Mutating a minibinder against ribosomal protein uL13

The target is the large ribosomal subunit protein uL13 from Candidatus Micrarchaeota.

Target sequence: MKVIDGTNLVMGRMGAKTAKYLLNGEEVVILNAEKIAIVGRTEQIVGKYWNRRQRKDKAHPENSAKTPRRPDMFVKRVIRGMLPFKKTRGRKAYKGLRVYIGEPAEFKDKAREDLSRISCLNVKSRYIEVGKVCERLGYNKGV

Starting minibinder: GKYSDEEIMDMIRAFLKYSYGKPPDEKPTKEELEEFLENFKDSDVYEDAKDFLKEKYPEYFPDQ

Modelled complex:
Amino acid sequence: MKVIDGTNLVMGRMGAKTAKYLLNGEEVVILNAEKIAIVGRTEQIVGKYWNRRQRKDKAHPENSAKTPRRPDMFVKRVIRGMLPFKKTRGRKAYKGLRVYIGEPAEFKDKAREDLSRISCLNVKSRYIEVGKVCERLGYNKGV
Amino acid sequence: GKYSDEEIMDMIRAFLKYSYGKPPDEKPTKEELEEFLENFKDSDVYEDAKDFLKEKYPEYFPDQ
């Protein structure tokens, strides 16, 4: 089992590593999904997902699947896109993935993978955290 | 191979979008594709992706 702290990690780089682990038969746990970085300009990223949620596609109901508003489900959907999900192997790999908002107590003392090379602190481009994207789409953490 | 060209291209597109913010029609750099390959090293995705990239971008990946 691999435990990944998503804080300051670039979504695409972290997602590719996660997909490799899953396809090799490993389970992966991702913590702090809301703190994962998406590279790009905030308004372009948010506007794209806002427009997708507003579309009505009656001819293809299966394509009307909404972008998740929860950070954990958002990250899980992105990683699914990096798996060969039409194949049984891709579906089995996806079942090995668990994604969390924050850090559940059961993982507090678990050793974390060292993925510092894929930190957003090394990018020269603009980025936005997953939590902020989801917040703009209507996600409320609850109080 | 175990992965179709479409599956490999979909993985590359998702990687580029979420790592570099690239639109789907922008040509990747060699360095971006090398990073994609490195992320899948020691997997069967790696072997199929190498074959795909040699065919799609022979200017970046000469036969070695």

All structures and effects described here were predicted by computer rather than measured, and real binding may differ.

1. D44Y made predicted binding much weaker than in the starting design. D44, in the binder's third helix, had formed a salt bridge with target R89. With tyrosine there, the binder could not be placed reliably on the target. Exchanging a small acid for a bulky neutral ring probably suited the arginine's surroundings poorly, although charge and size could not be separated.

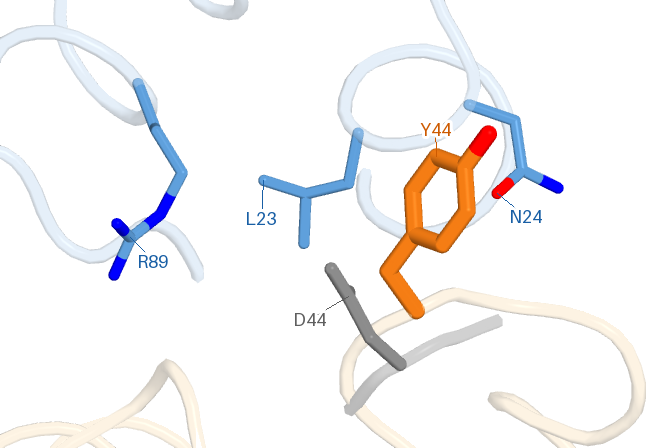
D44Y near target L23, N24 and R89, with the old side chain in gray, the new one in orange and target residues in blue. These views use one predicted model apiece and draw its polar contacts as dashes; the text follows the consensus of the predictions, so the two can differ.

2. F15Q ranked far worse than the starting design. From the binder's first helix, F15 had rested against target G12, R13 and A16, and the glutamine version had no dependable binding position. Glycine and alanine leave room for a ring to lie close to a helix, and a flexible polar amide was presumably a poor substitute.

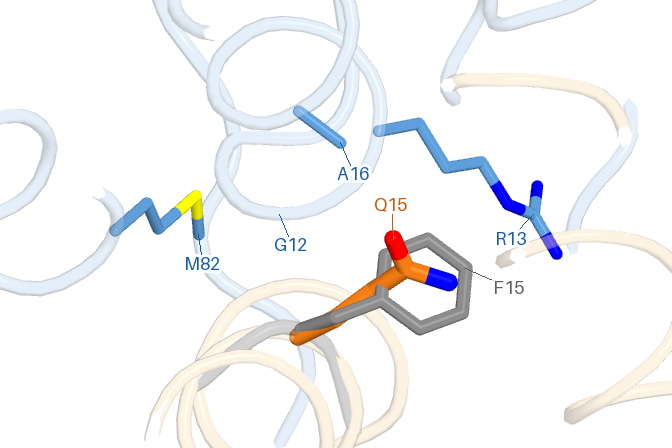
F15Q laid onto the earlier design's pose, beside target G12, R13, A16 and M82.

3. K17D was disfavored by the calculation. Binder K17, in the first helix, had sat near the like charge of target R52. Aspartate formed salt bridges with target K48 and R52, and neighboring binder Y18 gained packing against target Y49 and M82. These apparent gains did not explain the result, and the starting design remained the best design so far.

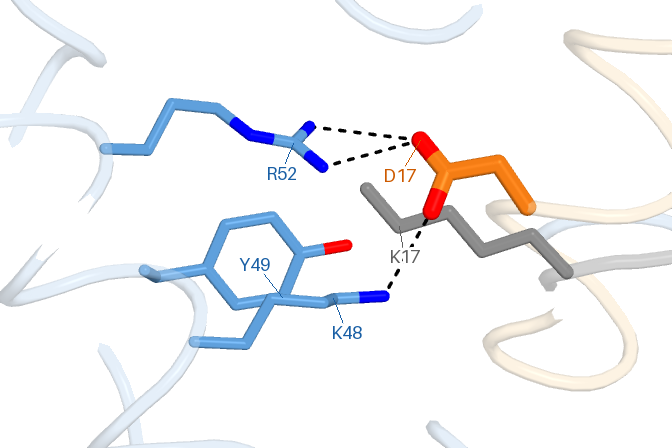
K17D with target K48, Y49 and R52.

4. E38S left predicted binding about the same. Glutamate in this second-helix position only grazed target K17, as did serine. The acid apparently contributed little from that distance, and the mutation was not kept.

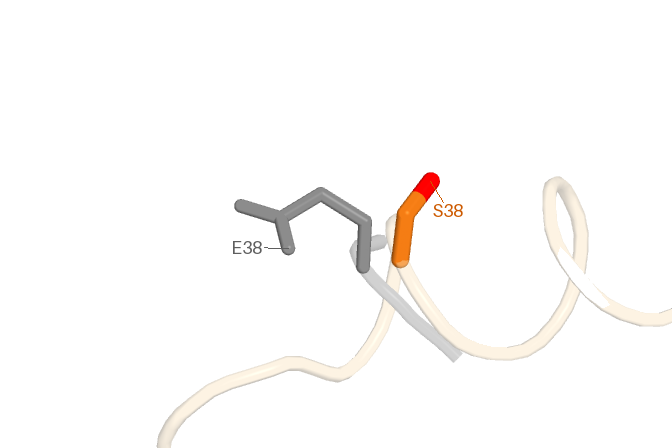
E38S, with no target residue close enough to be drawn.

5. Y20P came out far behind in the prediction. Binder Y20, at the end of the first helix, had hydrogen-bonded to target R13, and the proline version gave no trustworthy complex. Proline could not reproduce that side-chain bond and may also have strained the local backbone.

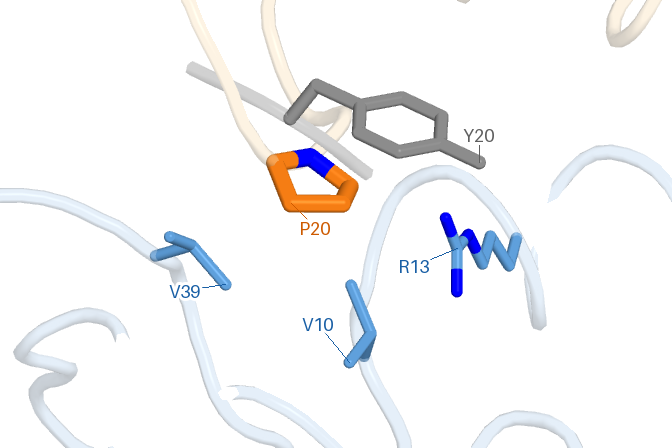
Y20P near target V10, R13 and V39.

6. With Y18L, predicted binding was weaker. Y18, in the binder's first helix, had nestled against target M11 and V78, hydrogen-bonded to target Y49 and made a backbone-to-backbone hydrogen bond with target G12. Leucine kept the packing and the backbone bond and added target M82, but lost the bond to Y49. Elsewhere, binder Y3 lost its hydrogen bond to target R89, and binder M11 lost contact with target M82. A smaller, nonaromatic side chain may have filled this hydrophobic site less well.

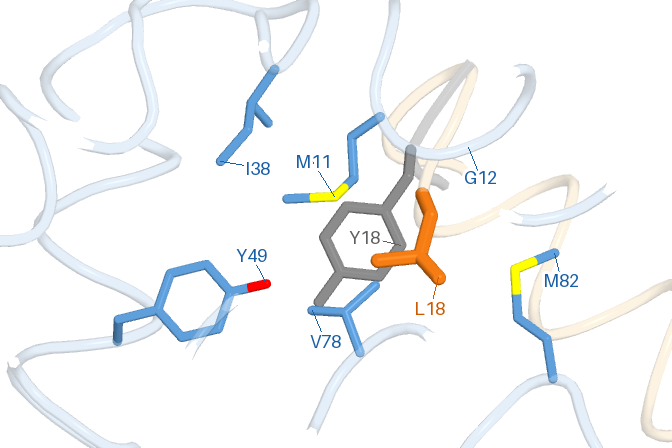
Y18L among target M11, G12, I38, Y49, V78 and M82.

7. S4W was predicted to diminish binding. In the binder's N-terminal loop, serine had only brushed target K87, and tryptophan found no consistent partner. Binder Y3 lost its contacts with target P84 and R89. Binder E7 traded packing against target K87 for packing and a hydrogen bond to the backbone at target K86, while binder M11 gained target L83. The large ring seemed to shift its neighbors without adding a contact of its own.

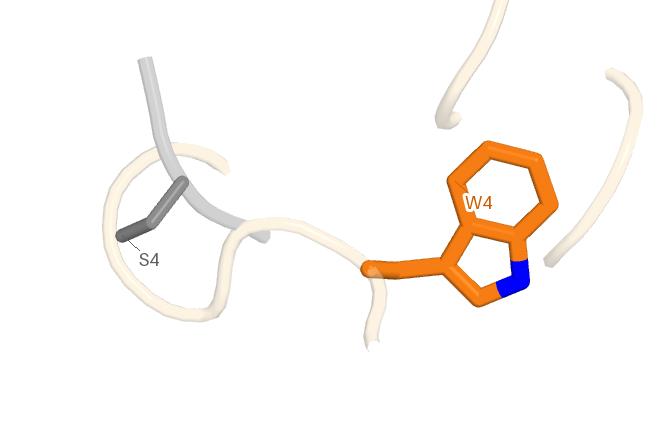
S4W with the old binder laid onto the new pose and no target residue near enough to be drawn.

8. E38D ranked about level with the starting design, which stayed the best design so far. The shorter acid, like glutamate, made only marginal contact with target K17. Together with the serine result, this suggested that neither length nor charge mattered much at this edge of the interface.

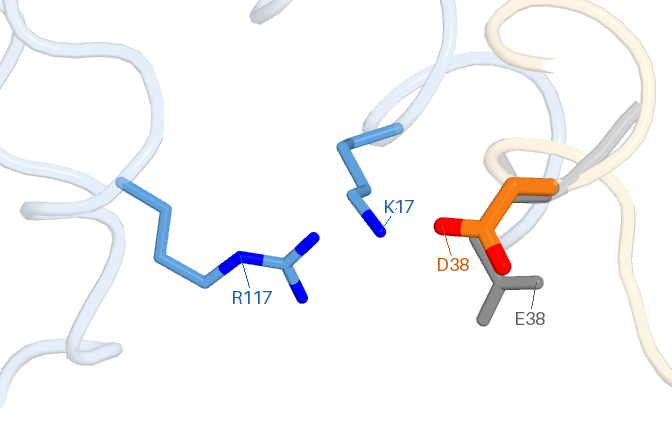
E38D with target K17 and R117.

9. F40L was strongly disfavored by the calculation. F40, in the binder's second helix, had covered target A16, A19 and K20, and with leucine the predicted arrangement became unreliable. Those alanines and the hydrocarbon stem of the lysine offered a shallow nonpolar surface. Leucine kept the hydrophobic character, so the missing property was probably the ring's breadth or flatness.

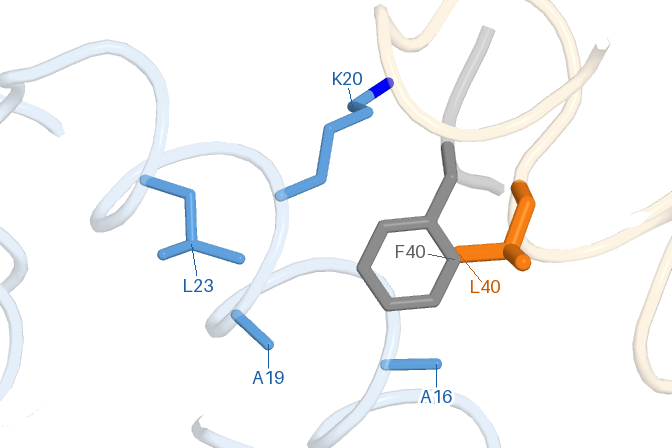
F40L beside target A16, A19, K20 and L23.

10. For F15T, predicted binding was much weaker. The phenylalanine's contacts with target G12, R13 and A16 gave way to a complex too uncertain to interpret. Threonine is short, polar and branched close to the backbone, so it likely could not cover the same stretch of target helix.

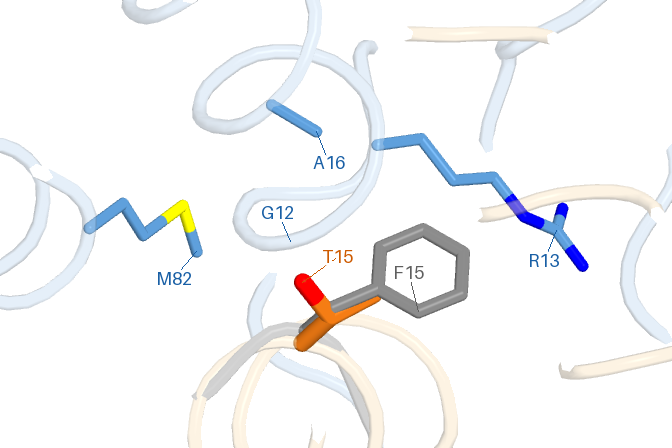
F15T overlaid on the earlier design's pose, with target G12, R13, A16 and M82.

11. F40R ranked far worse than the best design so far. No convincing binding position emerged once the ring against target A16, A19 and K20 was gone. As with leucine, losing the aromatic surface was a plausible cause, and arginine also brought positive charge toward a target lysine.

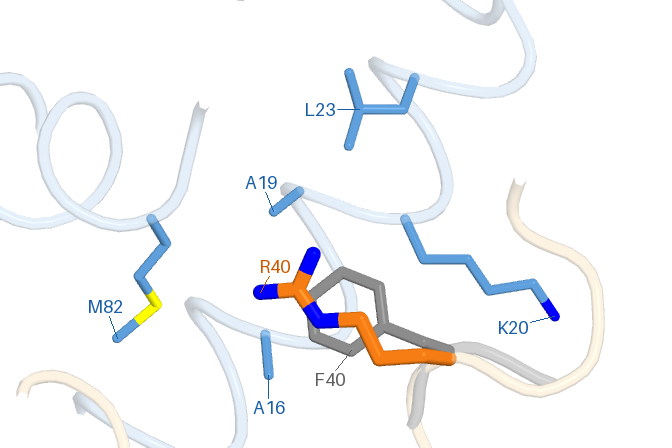
F40R laid onto the earlier design's pose, near target A16, A19, K20, L23 and M82.

12. F15M came out behind in the prediction. Methionine held on to target A16 but lost the contacts phenylalanine had made with target G12 and R13. The setback was smaller than with glutamine or threonine, suggesting that a nonpolar chain could do part of the job, while a ring covered the surface more fully.

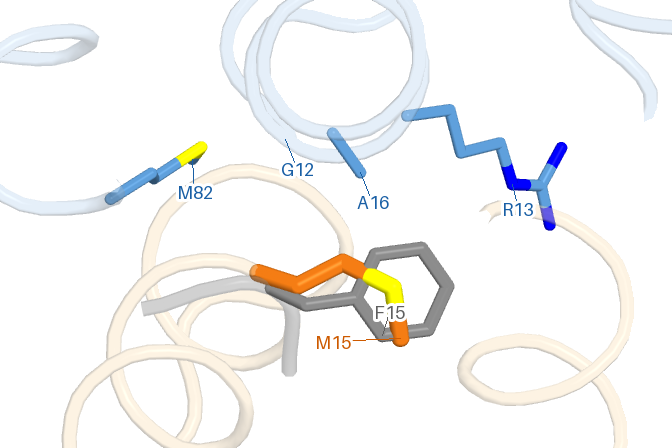
F15M with target G12, R13, A16 and M82.

13. F15Y was predicted to diminish binding. Tyrosine kept the contacts with target G12 and A16 but lost the packing against R13, and binder Y3 no longer hydrogen-bonded to target R89. The only chemical difference was a hydroxyl, whose bulk or polarity may have nudged the ring out of a close fit.

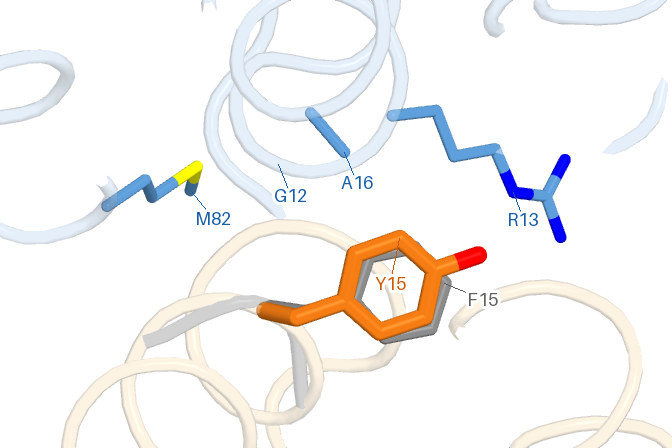
F15Y with target G12, R13, A16 and M82.

14. K17N ranked worse than the starting design. Asparagine removed the like-charge pairing with target R52 and hydrogen-bonded to target K48, while binder Y18 again gained packing against target Y49 and M82. As with aspartate, the contacts did not account for the decline. One possibility was that both short side chains supported the binder's helix less well than lysine, as they generally do.

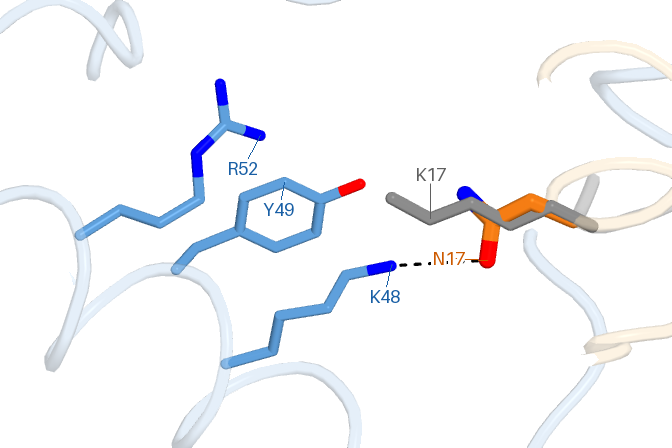
K17N with target K48, Y49 and R52.

15. M11N made predicted binding far weaker. Binder M11, in the first helix, had lain against target M82 and P84, and the asparagine version could not be positioned with any certainty. A short polar amide probably lacked both the reach and the oily surface to match a methionine and a proline.

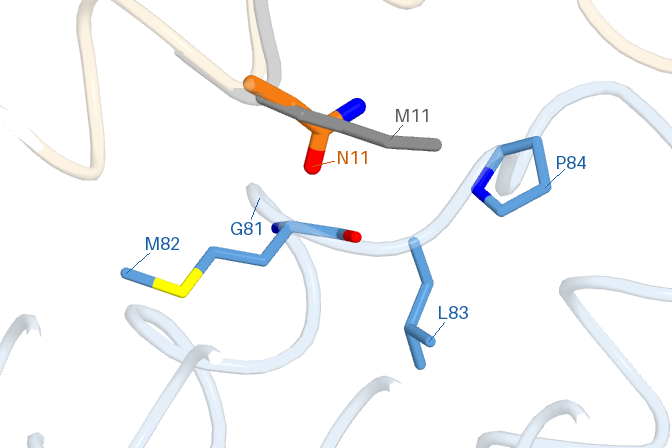
M11N overlaid on the earlier design's pose, beside target G81, M82, L83 and P84.

16. The calculation heavily disfavored Y20W. Tyrosine had hydrogen-bonded to target R13, whereas tryptophan left the binder without a reliable placement. Keeping an aromatic ring was evidently not enough. Both proline and tryptophan lack a hydroxyl that can accept a hydrogen bond from arginine, which may explain their shared outcome, though shape could also have mattered.

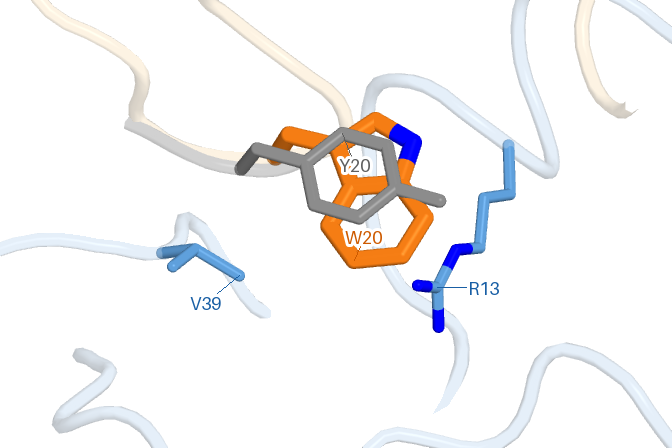
Y20W laid onto the earlier design's pose, near target R13 and V39.

17. With D44E, predicted binding was weaker. Glutamate preserved the salt bridge with target R89 and added packing against it, but binder Y3 lost its hydrogen bond to the same arginine. The longer acid may have disturbed how its neighbors met R89. Taken with the tyrosine result, this suggested that position 44 had little use for extra size.

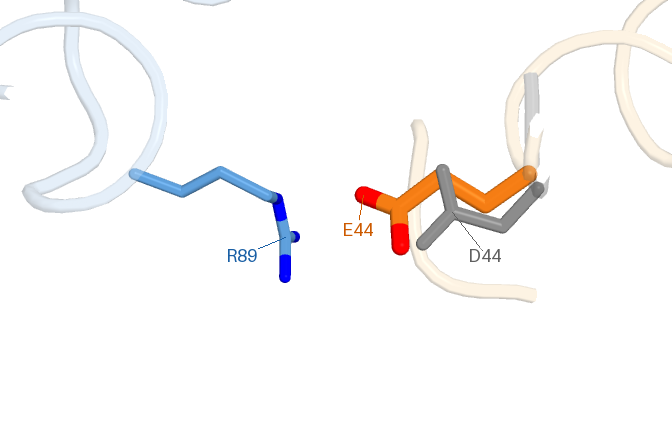
D44E with target R89.

18. Y18W came out far ahead in the prediction and became the best design so far. Tryptophan kept tyrosine's packing against target M11 and V78 and the backbone hydrogen bond with target G12, and it also reached target I38, F74 and M82. The hydrogen bond to target Y49 disappeared, as did binder M11's contact with target M82 and binder D44's salt bridge with target R89. The larger ring system probably filled the hydrophobic pocket well enough to outweigh those losses. Leucine had also given up the Y49 bond, so its decline now looked more like a matter of filling the pocket.

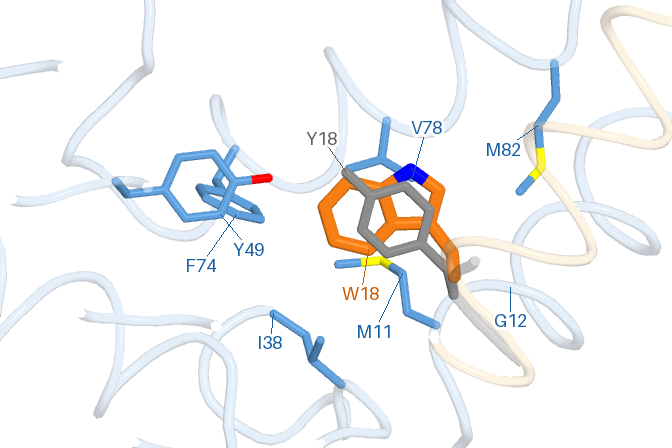
Y18W among target M11, G12, I38, Y49, F74, V78 and M82.

19. N39I, added to the Y18W design, was predicted to boost binding further and was kept. In the binder's second helix, asparagine had contacted only target A16, whereas isoleucine lay against target R13, A16 and K17. Binder S43 gained contact with target K20, and binder F15 lost contact with target A16. Arginine and lysine have nonpolar stems beneath their charged tips, and isoleucine likely made good use of that surface.

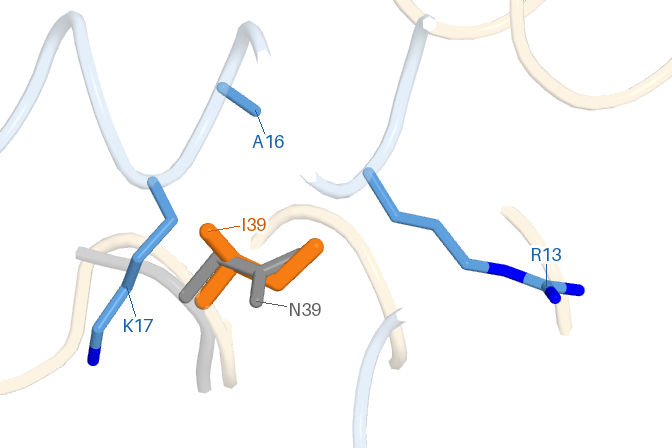
N39I with target R13, A16 and K17.

The best design overall carried Y18W and N39I and ranked far better than the start, with a confidently predicted interface.

Final minibinder: GKYSDEEIMDMIRAFLKWSYGKPPDEKPTKEELEEFLEIFKDSDVYEDAKDFLKEKYPEYFPDQ

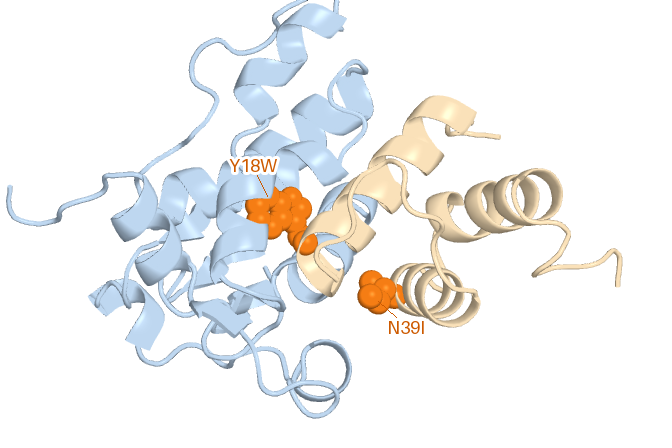
The whole final complex, with the target in pale blue, the binder in pale orange and the side chains changed by Y18W and N39I as orange spheres.

For this target, the predictions favored a large aromatic side chain at binder position 18. Tryptophan did best, lying among target M11, I38, Y49, F74, V78 and M82 in the final model, with its backbone hydrogen-bonded to target G12. Along the target helix running from G12 to K20, they favored nonpolar coverage: phenylalanine at binder positions 15 and 40 and isoleucine at 39. Nearby, binder M11 against target P84 was strongly preferred to asparagine.

Among the polar contacts, the predictions favored keeping binder Y20 and its hydrogen bond to target R13. That arginine also formed a salt bridge with binder E35 and a backbone hydrogen bond with binder S19. Binder Y3, E7, A14 and K41 contacted target R89, K87, M82 and K20 respectively, but none of these supporting positions was mutated, so their importance was untested. Aspartate was preferred to glutamate or tyrosine at binder position 44, even though its salt bridge was absent from the final model. Position 38 tolerated both replacements tried.

The calculation disfavored replacing either interface phenylalanine, even with a similar residue, shrinking position 18, or adding bulk at positions 4 and 44. It also disfavored exchanging binder K17 for aspartate or asparagine, despite the new polar contacts. Although this face of uL13 is rich in positive charge, the predicted gains came from fitting its nonpolar surfaces more fully.